# Questions and answers on a nanobody against YhbY

The target is the ribosome assembly RNA-binding protein YhbY from a Marinimicrobia bacterium, and the binder is a nanobody; residues are numbered sequentially along each chain as shown.

Target sequence: MNLTSKQRKFLKSKAHHLKPKVLIGKNNISEGVISSIDDSLNTNELIKVRFHEGKVTEDRKKMLADSLKCQVVGCIGKILILFRQNQDKDKQKIKI

Starting nanobody: QVQLVESGGGSVQAGGSLRLSCAASGRTSSIHWMAWFRQAPGKERENVAVIFLETGDIYYAESVKGRFTISRDNAKNTVYLQMNSLKPEDTAVYYCAAFVLRKTSGGGQGLTSYWGQGTQVTVSS

Predicted complex (target, then binder):
């Protein structure tokens, strides 16, 4: 994770009113779930996803983040806050 | 593109072992992570194990932890699944999958998957 404490706090604030965009069932790493999260990150850069089933362990969070090359901003219960900034600086929606 | 060929499936009695192989060819340097999935009759395809090729990080489904081991031979572009202490509920078609990250025109990342044809594993009691 490359986020500083200040960046994390800023991103948590921006995410406060967001609703979860993707629901994650017991098959964390299904192609469909990964594709949905990838599309959402490409569109919005900062999203919430919700784990529908099972415990939200550090391994599940890390596996998801690694598979999508995104950052875990925070976790509130079964809701995970994910960030992946657009690589083209001119197209970035969220400046950190 | 990426092509995947699984091998090593077969029939075995409960408690036995099998080793699956997945040979990758084509643009294998573009692969971000590889995985084994399985699908039993009448059930959804489920992830069994994952290996991230850059970091070597490995993850397992809870149902197979301690019994299955995923590994890689970089020289042969081959991923393996060593399956020990097999149970009848492990009976399924096992699929190798490769996931490739690429840049999209919007500056984000697109995820593309490639799949093998599958190899049958049957565990009798």

Every structure and every outcome described here comes from computer models, and no experiment has yet tested any of them.

## 1. What happens when W33V replaces the large aromatic residue in CDR1?

The modelled interface deteriorates, so the starting design remains the incumbent. Its Trp33 rests against Ile29 and Ser67 of the target, and its side chain hydrogen-bonds to the backbone of Ser67. Val33 keeps only a light contact with Ile29. Valine is smaller and has no side-chain hydrogen-bonding group, which probably explains the local loss. Elsewhere, binder residues Arg45 and Asn47 gain backbone hydrogen bonds to target Asn27, while the backbone bonds from Gln109 to Asn42 and from Leu111 to Asp38 disappear.

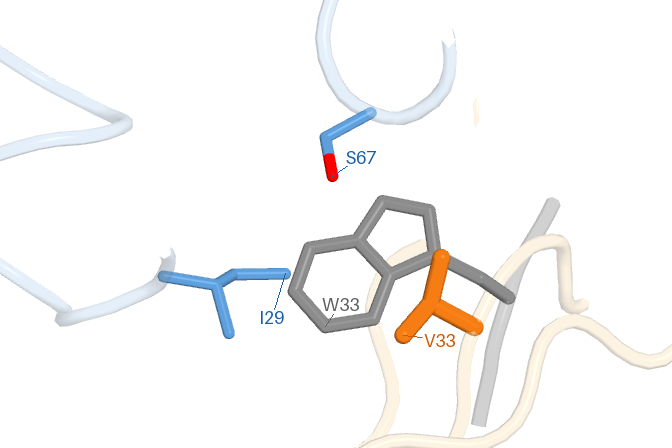
W33V in close-up, with the old side chain in gray, the new one in orange and target residues Ile29 and Ser67 in blue. Dashes in these pictures mark polar contacts in a single prediction; the discussion ignores those that don't recur across predictions.

## 2. What do L101M + K103R do together in CDR3?

This mutant comes out ahead in the prediction and becomes the incumbent. Leu101 sits against target Lys69; Met101 covers both Leu68 and Lys69. Lys103 makes only slight contact with target Gln87, whereas Arg103 hydrogen-bonds to it. Methionine's longer, flexible side chain may help it reach the extra residue. Because the edits arrive together, the gain cannot yet be assigned to either one.

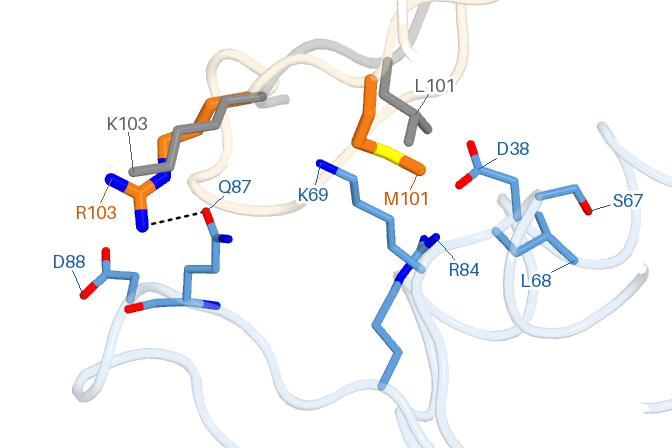
L101M and K103R in close-up, with target residues including Leu68, Lys69 and Gln87.

## 3. What does W33V do now that Met101 and Arg103 are in place?

The mutant falls far behind in the prediction, and the incumbent stays. Trp33 was still touching Ile29 and Ser67 and bonding to the Ser67 backbone. With Val33, the model does not settle on a trustworthy placement, so there are no new contacts to compare. The same edit has now lost on two backgrounds, which suggests that valine is a poor stand-in for tryptophan when the rest of the surface is left alone.

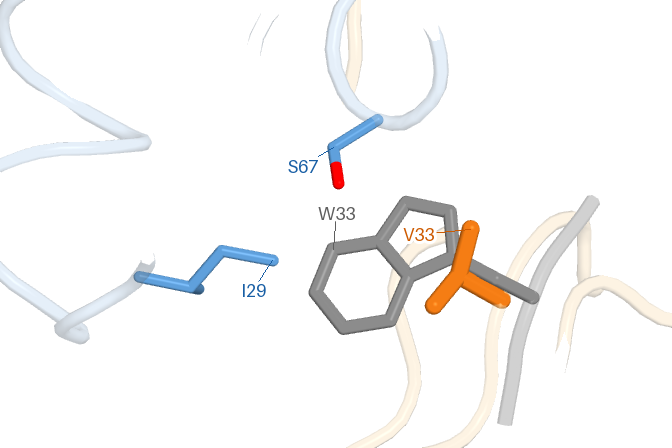
W33V in close-up on the newer background, with target residues Ile29 and Ser67.

## 4. How does W33G in CDR1 fare alongside G106V in CDR3?

The modelled interface deteriorates badly, and the incumbent is kept. Gly33 has no lasting contact with the target, as expected of a residue without a side chain. At position 106, the glycine's backbone hydrogen bond to target Lys91 is lost, and Val106 only grazes Asn42. Binder Tyr59 gains a hydrogen bond to Asp66, and Lys65 gains a salt bridge with Asp59, but Met101 leaves Lys69 and Gln109 leaves Arg84. The pair does not show which edit does more harm.

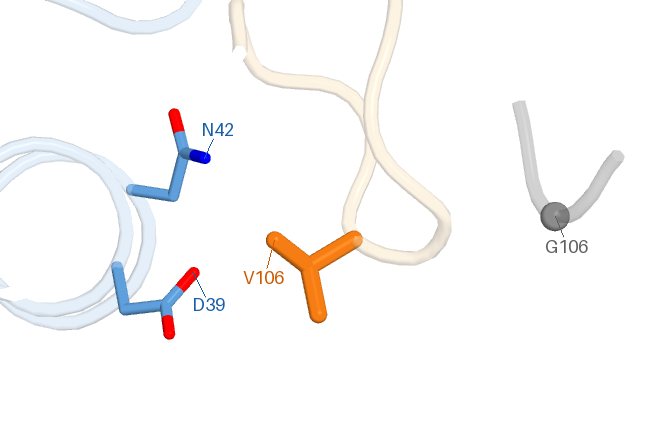
G106V in close-up, with the old binder laid onto the new pose and target residues Asp39 and Asn42.

## 5. What if G106V is paired instead with H32W in CDR1?

The prediction is about level, so the incumbent does not change. Trp32 does what His32 did: its side chain hydrogen-bonds to the backbone of target Asp66, and its ring lies against Lys69. Both side chains are aromatic and can hydrogen-bond, which may be why the swap is tolerated. Val106 again loses the backbone bond to Lys91, this time without a clear penalty. That makes G106V a less likely sole cause of the previous mutant's collapse, though it does not prove the point.

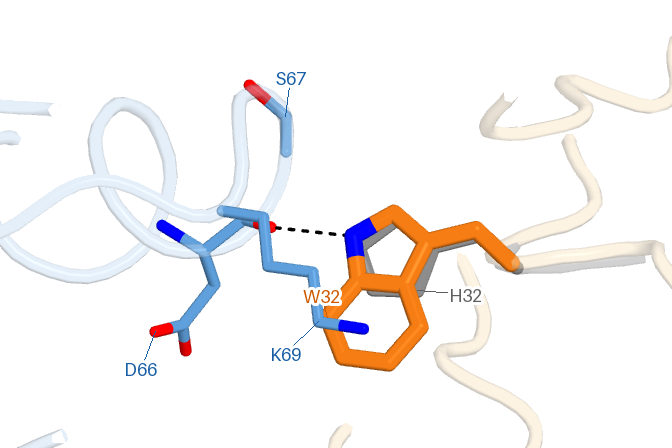
H32W in close-up, with target residues Asp66, Ser67 and Lys69.

## 6. What do H32Y in CDR1 and M101T + R103K in CDR3 do as a trio?

The mutant comes out behind in the prediction, and the incumbent stands. Tyr32 keeps the side-chain bond to the Asp66 backbone and lies against both Asp66 and Lys69, so little seems lost there. Thr101, however, gives up Leu68 and only brushes Lys69, while Lys103 has no lasting contact where Arg103 had bonded to Gln87. Binder Gln109 also leaves Arg84. Threonine's shorter side chain is a plausible contributor, but the trio does not isolate it.

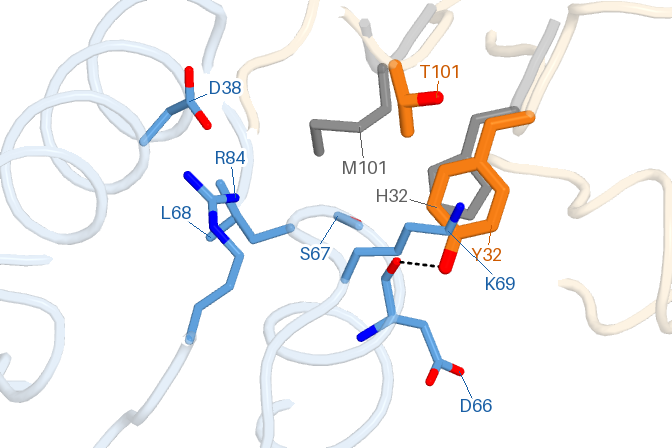
H32Y and M101T in close-up, with target residues including Asp66, Leu68 and Lys69.

## 7. Does G110A in CDR3 change anything?

The modelled interface holds level, and the incumbent is retained. Gly110 lightly touches target Asp38 and Asn42; Ala110 lightly touches Asp38 alone. One added methyl group brings neither charge nor much new surface, which fits the flat result.

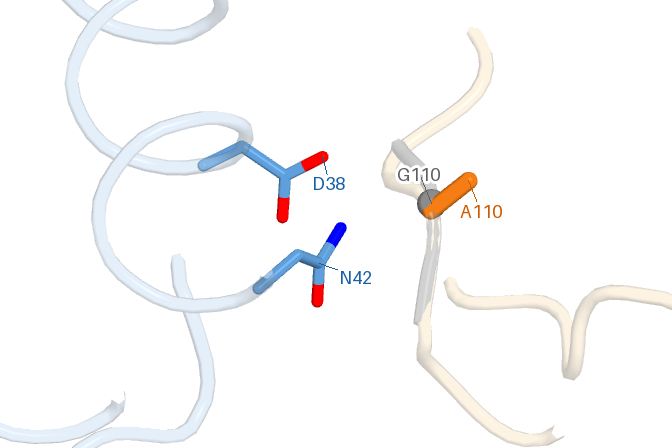
G110A in close-up, with target residues Asp38 and Asn42.

## 8. What do the neighboring CDR3 edits G110I + L111P do?

The modelled interface deteriorates sharply, and the incumbent remains. Leu111 had offered a backbone hydrogen bond to target Asp38 and a nonpolar contact with Leu68. In the mutant, neither new residue has a reliable predicted position, so its contacts cannot be read. Proline stiffens the chain and lacks a backbone N–H, which may disturb this loop, but isoleucine was changed at the same time and could share the blame.

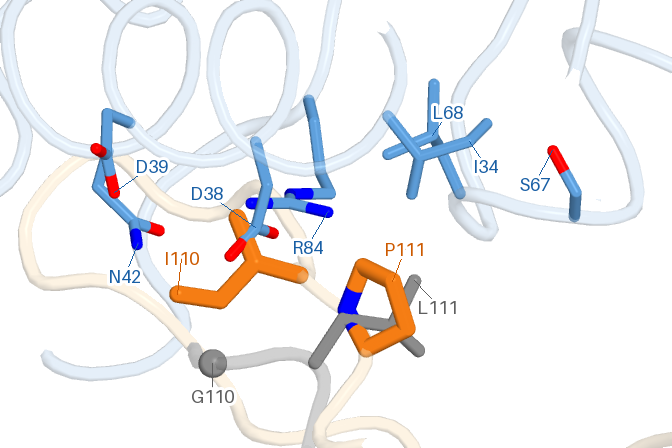
L111P and G110I in close-up, with the variant laid onto the earlier design's pose and target residues including Asp38, Asn42 and Leu68.

## 9. What does G110R do at that same CDR3 position?

The modelled interface improves, and this mutant becomes the incumbent. Where Gly110 made only light contact with Asp38 and Asn42, Arg110 forms salt bridges with target Asp38 and Asp39. A positive side chain facing two negative ones is a natural explanation, and here a single edit accounts for the whole change.

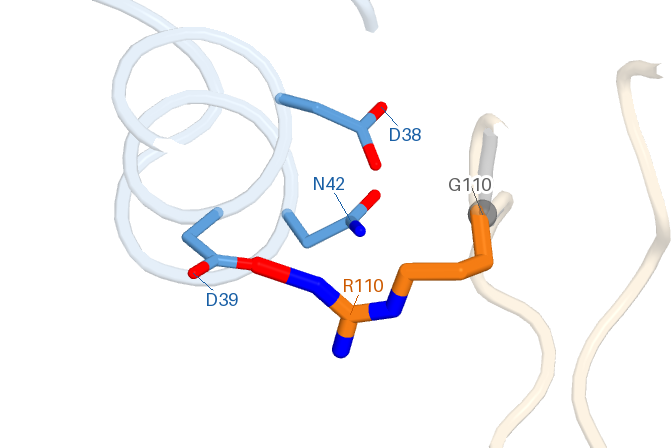
G110R in close-up, with target residues Asp38, Asp39 and Asn42.

## 10. How do F52N in CDR2 and Q109G in CDR3 behave together?

The mutant comes out behind in the prediction, leaving the incumbent in place. Phe52 had lain against target Asp66 and Ser67; Asn52 holds no lasting contact. Gln109 had a backbone bond to Asn42 and side-chain contact with Arg84 and Gln87; Gly109 only skims Ile34 and Asp38. The whole pose shifts, and His32 loses its bond to the Asp66 backbone and its contact with Lys69. Losing two sizeable side chains probably weakens the fit, but their shares cannot be separated here.

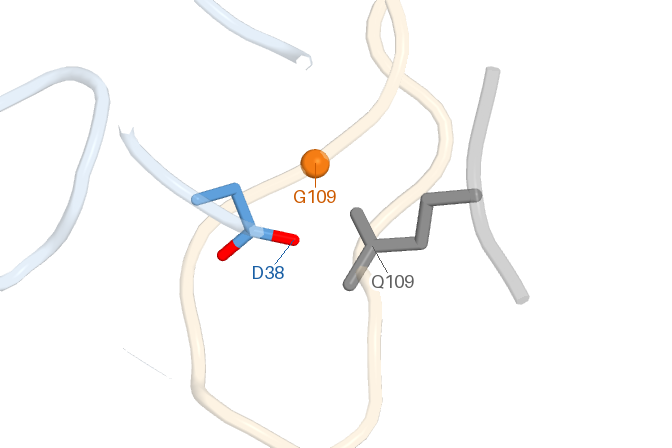
Q109G in close-up, with the old binder laid onto the new pose and target residue Asp38.

## 11. What does F52N do by itself?

It falls far behind in the prediction, so the incumbent holds. Asn52 makes only slight contact with Asp66, and binder residues Trp33 and Asn47 both come away from target Ile29. There are gains too: Glu54 forms a salt bridge with Lys69, and Tyr59 hydrogen-bonds to Asp66. Asparagine is smaller and more polar than phenylalanine, a likely reason for the lost packing. The contacts do not explain why this single edit fares worse than the previous pair.

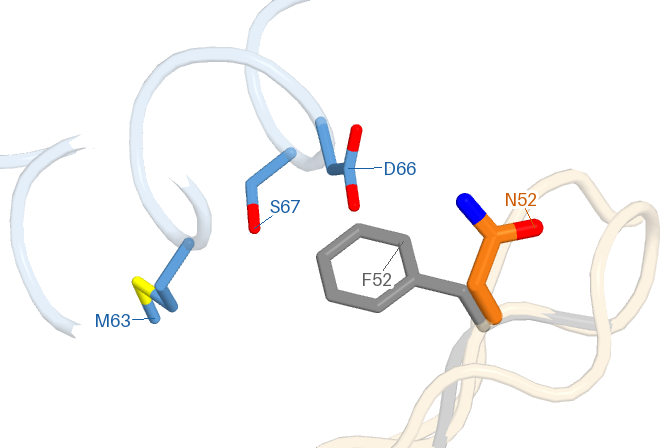
F52N in close-up, with target residues Met63, Asp66 and Ser67.

## 12. Does R103K in CDR3 matter on its own?

The prediction barely moves, and the incumbent stays. Arg103's hydrogen bond to target Gln87 gives way to a light touch from Lys103. Both side chains are long and positively charged, which may be why they are interchangeable here. The result also hints that Arg103 was not the main source of the earlier gain shared with Met101.

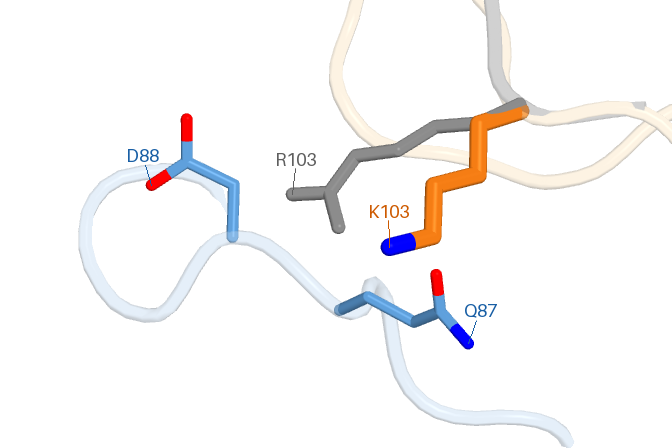
R103K in close-up, with target residues Gln87 and Asp88.

## 13. What happens when W33V, F52N and G106S are combined across CDR1, CDR2 and CDR3?

The modelled interface improves, and the mutant becomes the incumbent. Val33 now sits against target Asp66, and Asn52 both contacts Asp66 and hydrogen-bonds to it. Ser106 only grazes Lys91. His32 bonds to the Ser67 backbone, and Phe37 reaches Glu31 and Ile34, although the salt bridge between binder Asp57 and target Lys62 is lost. W33V and F52N each lost when tried alone, so the two positions appear to depend on each other; perhaps the smaller valine leaves room for asparagine to engage Asp66. The part played by G106S is unresolved.

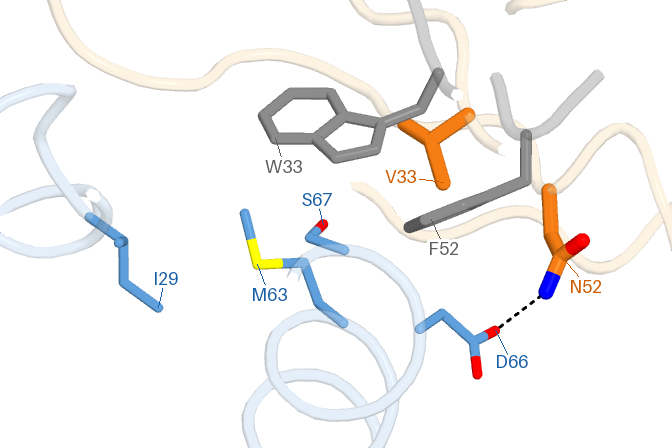
F52N and W33V in close-up, with target residues Ile29, Met63, Asp66 and Ser67.

## 14. What do V33W in CDR1 and N52A in CDR2 do to that arrangement?

The mutant drops far behind in the prediction, and the incumbent is unchanged. Trp33 recovers its contact with Ser67 and the bond to that residue's backbone, but Ala52 only brushes Asp66. His32 loses its bond to the Ser67 backbone, Phe37 leaves Ile34, and Glu44 loses its bond to target Ser30. Alanine's side chain cannot hydrogen-bond, which probably accounts for the loss at Asp66, though tryptophan's return may matter as well.

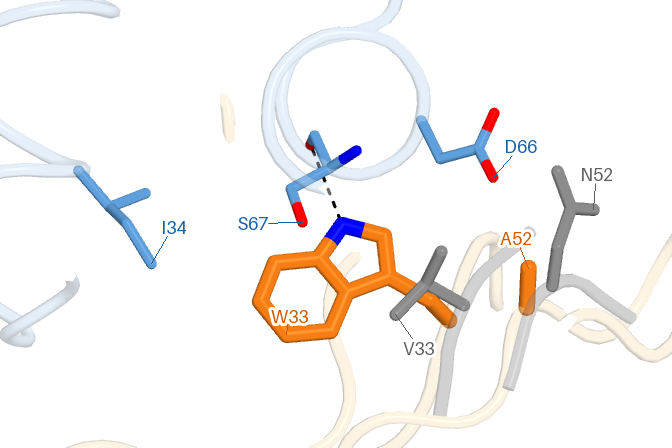
V33W and N52A in close-up, with target residues Ile34, Asp66 and Ser67.

## 15. What do R110L + L111G do in CDR3?

The modelled interface deteriorates severely, and the incumbent stays. In this incumbent, Arg110 touches Asp38 and Asn42 only lightly, and Leu110 does the same. Gly111 keeps the backbone hydrogen bond to Asp38 but loses the side-chain contact, simply because glycine has no side chain to offer. Met101 also leaves Leu68, and Gln109 loses its bond to the backbone of target Gln85. The edits are not separated, and the local changes look small for so large a drop.

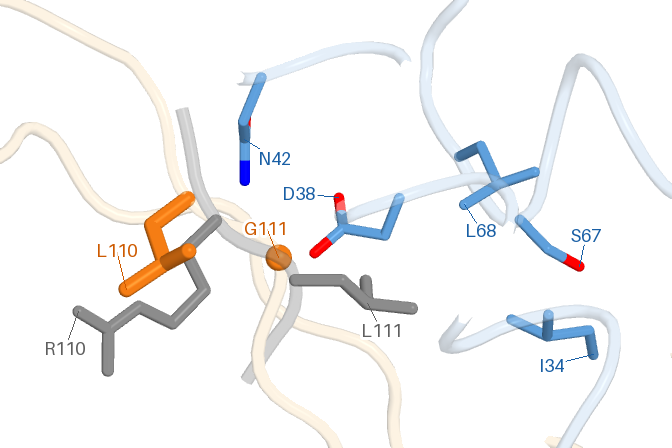
L111G and R110L in close-up, with target residues including Asp38, Asn42 and Leu68.

## 16. How do Y59F in CDR2 and L111E in CDR3 fare together?

The mutant ends far behind in the prediction, and the incumbent is kept. Tyr59 touches target Asp59, Lys62, Met63 and Asp66 and hydrogen-bonds to Asp66; Phe59 retains only Asp59 and Met63. Glu111 keeps the backbone bond to Asp38 but not the side-chain contact. The missing hydroxyl at 59 and the added negative charge near Asp38 are both plausible causes, and the pair cannot rank them.

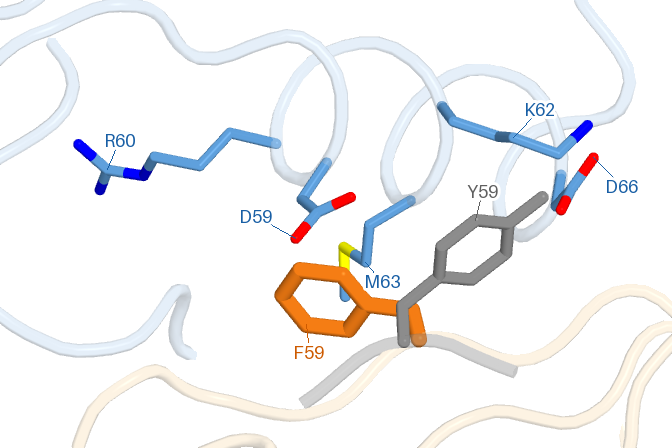
Y59F in close-up, with target residues including Asp59, Lys62, Met63 and Asp66.

## Which design leads at the end?

The best is the mutant that brought in W33V + F52N + G106S, on top of L101M + K103R and G110R. It is predicted to be far better than the starting design.

Final nanobody: QVQLVESGGGSVQAGGSLRLSCAASGRTSSIHVMAWFRQAPGKERENVAVINLETGDIYYAESVKGRFTISRDNAKNTVYLQMNSLKPEDTAVYYCAAFVMRRTSSGGQRLTSYWGQGTQVTVSS

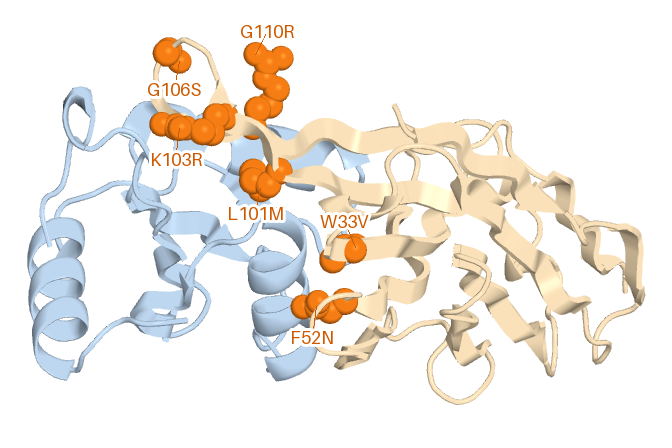
The whole final complex, with the target in pale blue, the binder in pale orange and the side chains that differ from the start as orange spheres.

## What does this target want from a binder?

The predictions favor treating positions 33 and 52 as a pair facing target Asp66 and Ser67. Trp33 with Phe52 works, and Val33 with Asn52 works better, albeit with G106S alongside; every mixture tried loses. At 52, the side chain should either pack well or hydrogen-bond to Asp66.

In CDR3, they favor a long, nonpolar Met101 over Leu68 and Lys69, and a positive residue at 103, where arginine and lysine do equally well. Arg110 helps near the acidic Asp38 and Asp39, although its salt bridges fade to light contact in the final model. Leu111 is best left alone: proline, glycine and glutamate all accompany large losses, but never as single edits. Gln109 and Tyr59 also look worth keeping, with the same doubt. Position 106 seems tolerant, since valine there can be neutral and serine appears in the best design.

At 32, an aromatic side chain that can hydrogen-bond to the target's backbone suits the site. Unedited charge pairs complete the final model: binder Arg45 with Glu31, Glu54 with Lys69, and Lys65 with Asp59. What to avoid is glycine where a side chain does the packing, and probably extra negative charge beside the target's aspartates.